# Redesigning an antibody Fv against a Sel1 repeat protein

The target was a Sel1 repeat family protein from Alphaproteobacteria: MMTRFFLIFSMIATLFAATANADNAKGEEAYANGDYALALKEFSAAAEKGDMNAQYNLGVMYEHGNGVEQSDKKAAEWYQKAADNGHPEAPMALQLLYEYF

The starting Fv, numbered sequentially along each chain, was: VH: QVQLQQSGAELVKPGASVKLSCKASGYTKDDYYMHWVKQRPGQGLEWIGEIDTEDGETNYNQIFEGKATLTVDKSSTTAYLQLSSLTSEDSAVYYCARSFEPLAPMNYWGQGTSVTVSS VL: DIVMTQSPSSLTVTAGEKVTMTCKSSQSLRKEGAKLEYLTWYQQIPGQPPKLLIYWASYQYSGVPDRFTGSGSGTDFTLTISSVQAEDLAVYYCQNLLDYPLTFGVGTKLELK

The predicted pose of the binder on its target:
Amino acid sequence: MMTRFFLIFSMIATLFAATANADNAKGEEAYANGDYALALKEFSAAAEKGDMNAQYNLGVMYEHGNGVEQSDKKAAEWYQKAADNGHPEAPMALQLLYEYF
Amino acid sequence: QVQLQQSGAELVKPGASVKLSCKASGYTKDDYYMHWVKQRPGQGLEWIGEIDTEDGETNYNQIFEGKATLTVDKSSTTAYLQLSSLTSEDSAVYYCARSFEPLAPMNYWGQGTSVTVSS
Amino acid sequence: DIVMTQSPSSLTVTAGEKVTMTCKSSQSLRKEGAKLEYLTWYQQIPGQPPKLLIYWASYQYSGVPDRFTGSGSGTDFTLTISSVQAEDLAVYYCQNLLDYPLTFGVGTKLELK
Repeated sequence: MMTRFFLIFSMIATLFAATANADNAKGEEAYANGDYALALKEFSAAAEKGDMNAQYNLGVMYEHGNGVEQSDKKAAEWYQKAADNGHPEAPMALQLLYEYF
Repeated sequence: QVQLQQSGAELVKPGASVKLSCKASGYTKDDYYMHWVKQRPGQGLEWIGEIDTEDGETNYNQIFEGKATLTVDKSSTTAYLQLSSLTSEDSAVYYCARSFEPLAPMNYWGQGTSVTVSS
Repeated sequence: DIVMTQSPSSLTVTAGEKVTMTCKSSQSLRKEGAKLEYLTWYQQIPGQPPKLLIYWASYQYSGVPDRFTGSGSGTDFTLTISSVQAEDLAVYYCQNLLDYPLTFGVGTKLELK
């Protein structure tokens, strides 16, 4: 399920028209392989281009401290950007931060 | 879980100042925003302002600039609202309320502190 | 400042009835190009502090009864109570959380017969 989830995430997002989708796909592959430094680099590039999946993925990285110092506030910043861009899971992630703190 | 306990009722004279407190209890992982809200008898809610408990940075509703001063003592997890140059228009219940960040809703509220200004 | 206009100012209904109240903002409560609506609803039971009901116009706060639903977008928002209970006697406030100052509407008072 997790592997299928990431693969679905990667396949849908990276069949993309924009360069942001390619960067997010590299980030998701790196993340799955545990290369969090590369994941952070690629997700950051895609997120700055407005890719809502990359924005969500940065939120996950900060929430768990994978490749970055753990920070709920930074996680919320990225989840907020993703939610504003219509990411379907970002509102739930934000709700959990807002309500269970 | 998280509780906001506000200081007791105040009876004060016109021209005086008062400092209301709001103490957060319960576990708090990170800093948050404390808001203050005014409610005059039989009337609605007015947002006074907010303070970031991390660095003390504030945002005020312009109608309360010069009237209200928000501060925080991080070591005691207590936020303060100081009201200066009190008039009868300042007689109200004052609530503190907490949010995770500026665009987040105020999901924890104190019980309110009644301030009565009379001569 | 974003002005929040609530209507009606009061409602008197019988327990079990459906209630609808509105909140209109003087500006859109959605950031340009964004999906979330930064409109919040609170309930204030007499003698108590306000309580969060709904945020982002339609997202129910945890623990709020399912009979409370929010809807709307842009400048026009609605709070609906599908079957009013005795404990719902309160004033309901909407609030702008998009931009400072974080203004409230004047409230809608719900009374039960």

All structures and binding effects here came from computation, not measurement.

## VL beside the target's last helix

The first mutant put histidine in place of VL Tyr55, and predicted binding improved. The tyrosine had hydrogen-bonded to target Gln95 and Glu99, whereas histidine only grazed Tyr98. VL Leu36 gained packing on target Pro91, but the contacts did not clearly explain the improvement. This mutant became the current lead.

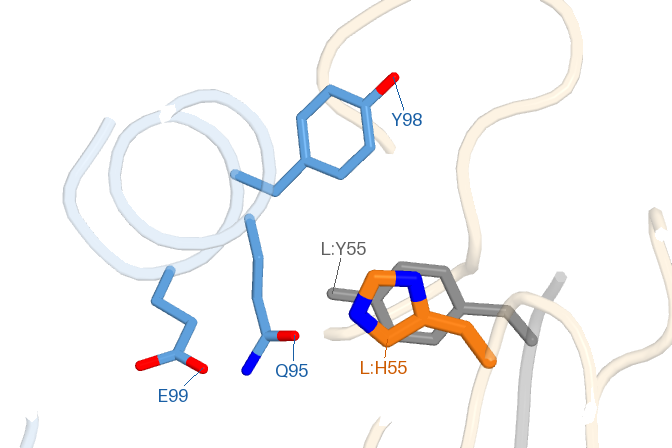
Histidine (orange) in place of VL Tyr55 (gray), with target Gln95, Tyr98 and Glu99 (blue). Only one of the repeated predictions is pictured each time, with dashes for its possible hydrogen bonds; only those that persist from model to model count as bonds in the text.

Next came glutamine in place of VH Tyr108, threonine in place of VL Tyr59 and glutamine in place of VL Tyr61. Predicted binding was weaker. VH Gln108 lost the tyrosine's hydrogen bond to the target's Glu99 backbone and most of its contact with Phe101. Both new VL residues reached target Gln95, apparently too little compensation for three missing rings.

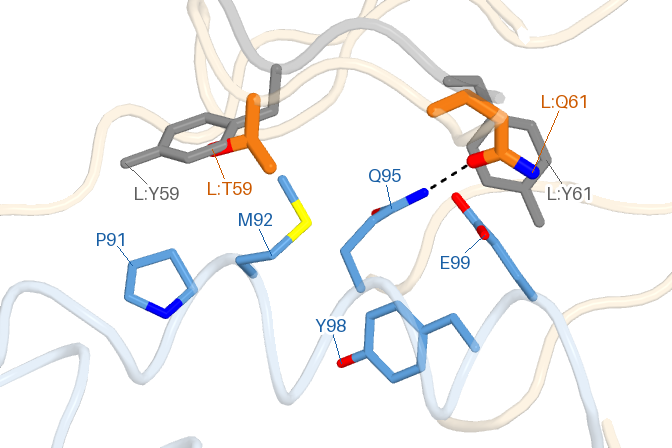
Thr59 and Gln61 in VL, near target Pro91, Gln95 and Glu99.

## CDR-H3 and the neighboring loops

Serine in place of VH Asn107, with valine in place of VL Leu36, reduced predicted binding. Serine kept the hydrogen bond to the target's Tyr98 backbone, while the shorter valine packed on Ala83 instead of Pro91, perhaps a poorer fit.

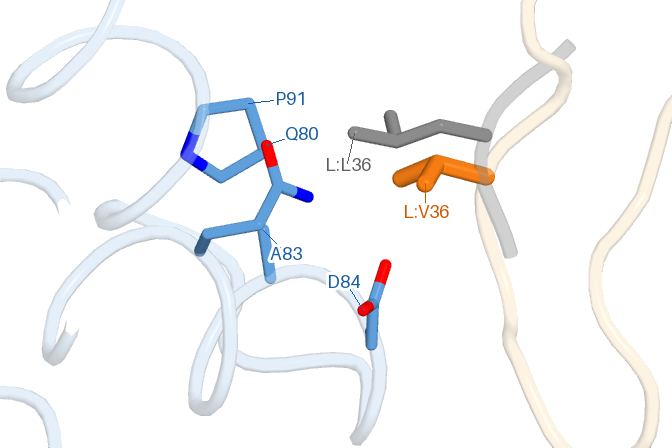
Valine in place of VL Leu36, with target Ala83 and Pro91.

Three VH changes followed: phenylalanine in place of Tyr27, valine in place of Asp30 and arginine in place of Asn107. Predicted binding fell. Either ring at 27 only brushed target Phe101. Valine lost the aspartate's packing on target Lys73, and arginine bonded to the backbone of Glu99 instead of Tyr98. VH Lys29 also lost its hydrogen bond to target Gln70.

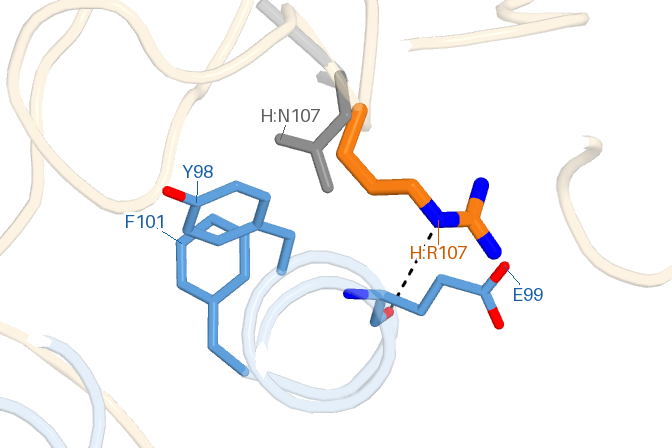
Arginine in place of VH Asn107, beside target Tyr98, Glu99 and Phe101.

With arginine in place of Lys31, aspartate in place of Lys35 and serine in place of His55, all in VL, predicted binding was weaker. Arginine kept the salt bridge to target Asp84, and serine made only glancing contact with Gln95. Asp35 formed a backbone hydrogen bond with Asp84 but brought a like charge near it, a possible cost.

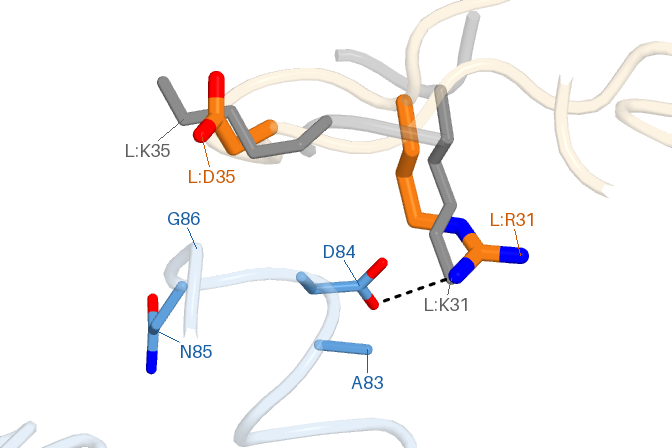
Arg31 and Asp35 in VL, near target Asp84 and Gly86.

Arginine in place of VH Lys29, paired with tyrosine in place of VL His55, reduced predicted binding. The tyrosine regained its hydrogen bonds to target Gln95 and Glu99. Arginine preserved the salt bridge to target Asp72 but missed Gln70, and VL Leu36 left Pro91.

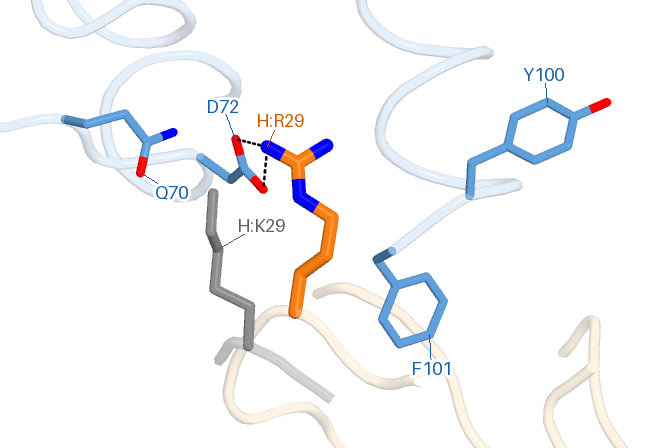
Arginine in place of VH Lys29, with target Gln70 and Asp72.

Lysine in place of VH Leu103 left predicted binding essentially unchanged. Neither side chain made lasting contact with the target, and the current lead was kept.

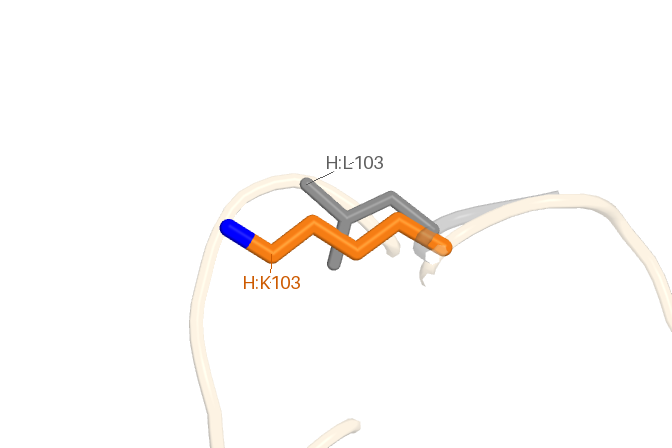
Lysine in place of VH Leu103, with no target residue close enough to draw.

## CDR-L1 and CDR-H1

Another mutant carried histidine in place of VH Asp30 and arginine in place of both VL Leu36 and VL Tyr38. Predicted binding was much weaker, and the complex could not be modelled with confidence. Leu36 had packed on target Pro91 and Tyr38 had hydrogen-bonded to Gln80. Long, charged arginines may have suited neither spot.

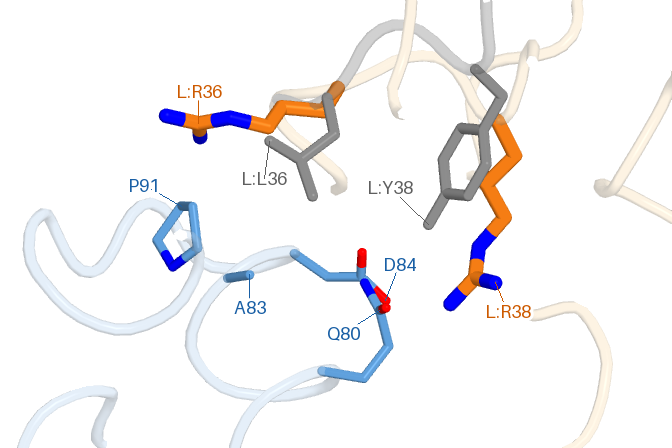
Arginines in place of VL Leu36 and Tyr38, near target Gln80 and Pro91.

Tryptophan in place of VH Asp31, histidine in place of VL Gly33 and arginine in place of VL Ala34 sharply reduced predicted binding. No reliable binding arrangement emerged. VH Asp31 had made a backbone hydrogen bond with target Lys73, and the small VL residues had sat by Asp84, so crowding was a plausible cause.

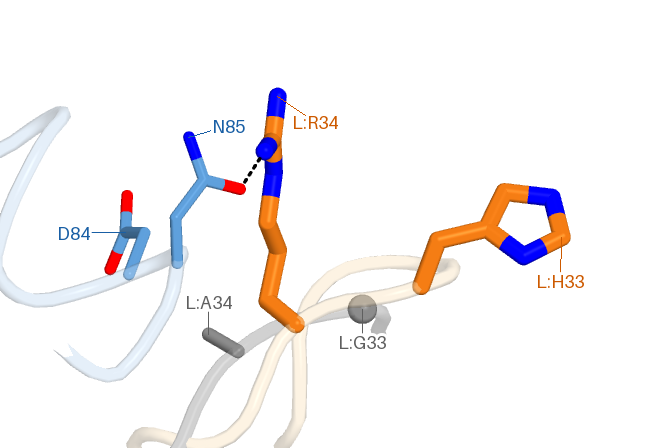
His33 and Arg34 in VL, beside target Asp84 and Asn85.

Asparagine in place of VL Lys31 made predicted binding much weaker. The salt bridge to target Asp84 became a neutral hydrogen bond. Farther off, VH Lys29 lost its salt bridge to Asp72, and VH Phe100 left Lys73. As a lone change, this suggested that the positive charge helped position the current lead.

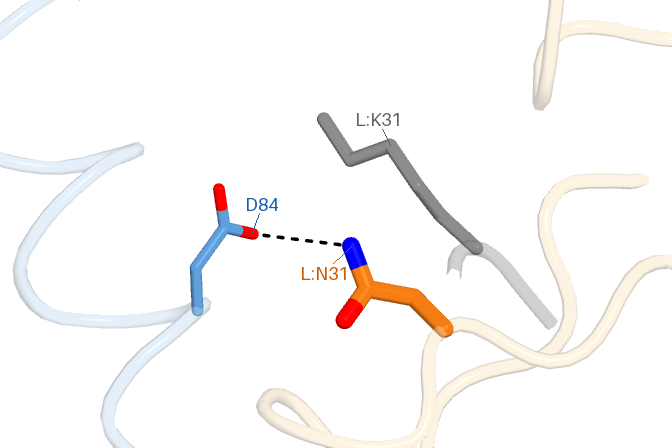
Asparagine in place of VL Lys31, with target Asp84.

Putting leucine in place of VH Asp30 reduced predicted binding. It removed a like charge near target Asp72 and packed on Asp72 and Phe101 instead of Lys73, while VH Lys29 lost its bond to Gln70. The aspartate may have helped seat this loop despite the repulsion.

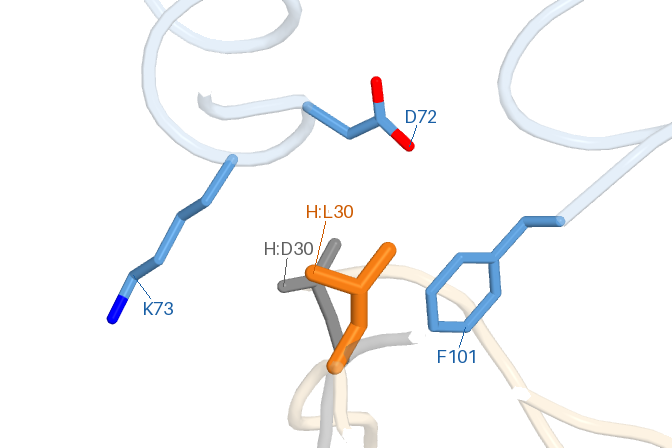
Leucine in place of VH Asp30, among target Asp72, Lys73 and Phe101.

## Around target Tyr98 and Phe101

Glutamine in place of VH Tyr27, proline in place of VH Phe100 and asparagine in place of VL Lys35 greatly weakened predicted binding. The complex's geometry was uncertain. VH Phe100 had packed against target Asp72, Lys73, Ala76, Tyr98 and Phe101. Proline lacks that aromatic surface and constrains the backbone, making it the likeliest cause, though it was not tested alone.

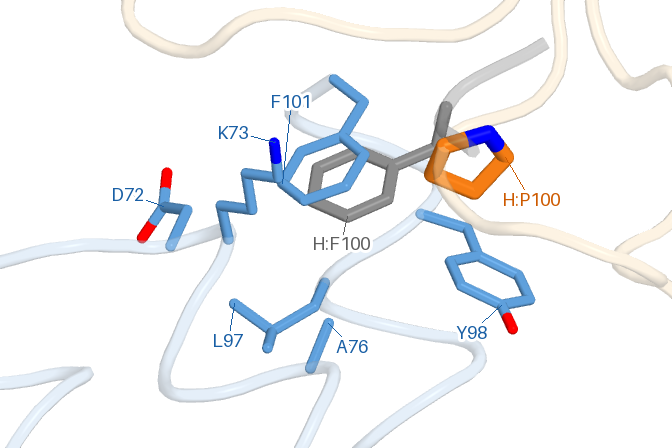
Proline in place of VH Phe100, with target Lys73, Ala76, Tyr98 and Phe101.

Predicted binding also dropped steeply with isoleucine in place of VH Arg98 and tyrosine in place of VH Ser99. No dependable model of the complex resulted. Arg98 had rested on target Phe101, which Ser99 just touched. Reshaping the base of CDR-H3 may have disturbed the whole loop.

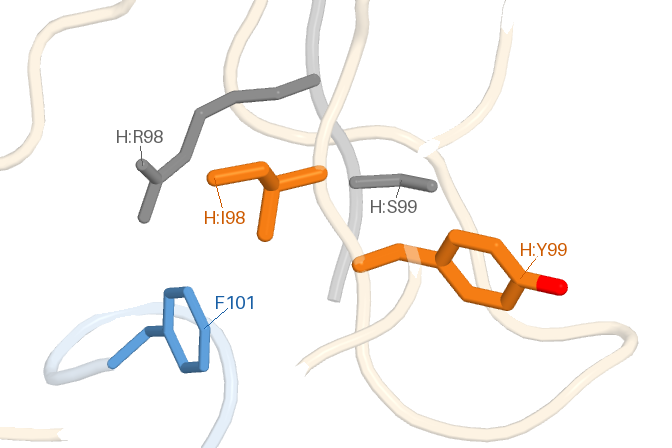
Ile98 and Tyr99 in VH, next to target Phe101.

Threonine in place of VH Lys29, with arginine in place of VL Tyr59, gave weaker predicted binding. Arginine kept the packing on target Pro91 and added Gln95. Threonine touched Phe101 but gave up both the Gln70 hydrogen bond and the Asp72 salt bridge, probably the greater loss.

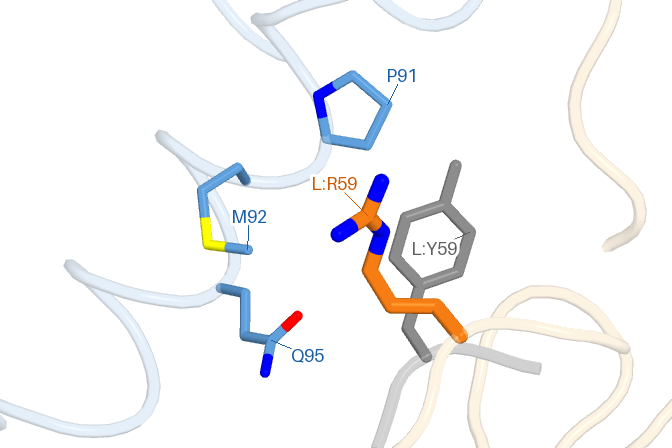
Arginine in place of VL Tyr59, with target Pro91 and Gln95.

## The CDR-H3 tip and its VL neighbors

Isoleucine in place of VH Glu101 and leucine in place of VH Ala104 improved predicted binding. The glutamate had hydrogen-bonded to target Tyr98, whereas isoleucine lay against Lys73, Ala76 and Glu77. Leucine kept alanine's contact with Tyr98 and extended to Leu94, and VH Leu103 now reached Gln80. Broader nonpolar packing seemed to outweigh lost hydrogen bonds, including VL Tyr38's to Gln80. Both changes were carried forward.

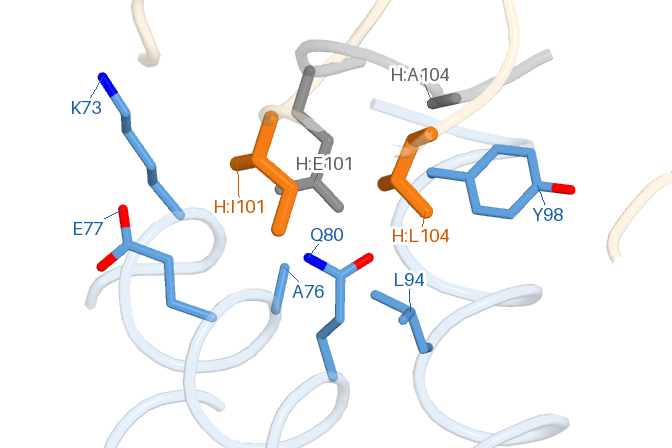
Ile101 and Leu104 in VH, with target Ala76, Glu77, Leu94 and Tyr98.

Against this new lead, isoleucine in place of VH Tyr108, glutamine in place of VL Tyr38 and valine in place of VL Tyr61 reduced predicted binding. Isoleucine lost contact with target Glu99 and Phe101, glutamine lost Tyr38's hydrogen bond to Asp84, and valine kept Glu99 but missed Tyr98. The smaller side chains apparently lacked the tyrosines' reach.

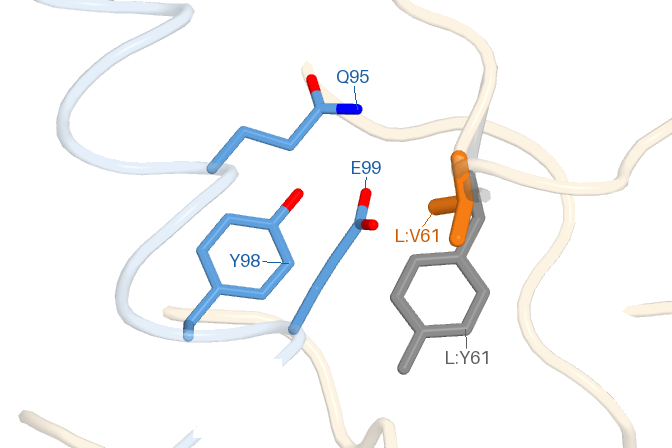
Valine in place of VL Tyr61, near target Tyr98 and Glu99.

With lysine in place of VH Leu103, glycine in place of VL Ala34 and tyrosine in place of VL His55, predicted binding was stronger, and all three were kept. Lysine retained the packing on target Gln80 and formed a salt bridge to Asp84, while VL Lys31 lost its own. The earlier CDR-H3 changes may have brought this once idle position within range. Glycine only skimmed Asp84, where alanine had packed. Tyrosine stayed on Tyr98 and added a hydrogen bond to Glu99, and VH Asp52 gained a salt bridge to target Lys73. No single change could be credited.

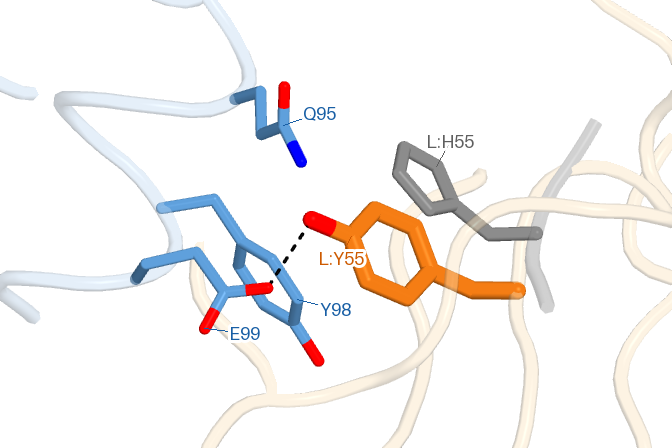
Tyrosine in place of VL His55, with target Gln95, Tyr98 and Glu99.

## The whole interface

That mutant was the best overall, with a confidently modelled interface and far stronger predicted binding than the start. It carried VH Ile101, Lys103 and Leu104 and VL Gly34, with VL 55 back to tyrosine: VH: QVQLQQSGAELVKPGASVKLSCKASGYTKDDYYMHWVKQRPGQGLEWIGEIDTEDGETNYNQIFEGKATLTVDKSSTTAYLQLSSLTSEDSAVYYCARSFIPKLPMNYWGQGTSVTVSS VL: DIVMTQSPSSLTVTAGEKVTMTCKSSQSLRKEGGKLEYLTWYQQIPGQPPKLLIYWASYQYSGVPDRFTGSGSGTDFTLTISSVQAEDLAVYYCQNLLDYPLTFGVGTKLELK

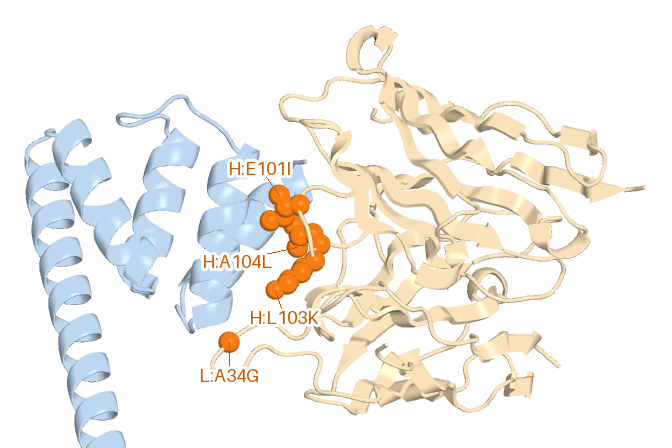
The final complex, with the target pale blue, the binder pale orange and side chains differing from the start as orange spheres.

The predictions favored a nonpolar CDR-H3 center: an aromatic ring at VH 100 between target Ala76, Tyr98 and Phe101, with aliphatic side chains at VH 101 and 104 covering Ala76 and Leu94. Around it, they favored tyrosines at VH 108, VL 38 and VL 61, facing target Phe101, Asp84 and Tyr98, although these were only replaced in groups. Histidine or tyrosine could serve at VL 55, depending on the surroundings.

At the edges, the models favored complementary charge: lysine at VH 29 for target Gln70 and Asp72, VH Asp52 and Glu54 for Lys73, and a lysine bridging to Asp84, first from VL 31 and finally from VH 103.

The predictions argued against neutralizing VL Lys31 while it held that bridge, or making VH Asp30 hydrophobic. Less certainly, since the changes came together, they disfavored bulk at VL 33 and 34, arginines at VL 36 and 38, proline at VH 100 and reworking VH Arg98 and Ser99.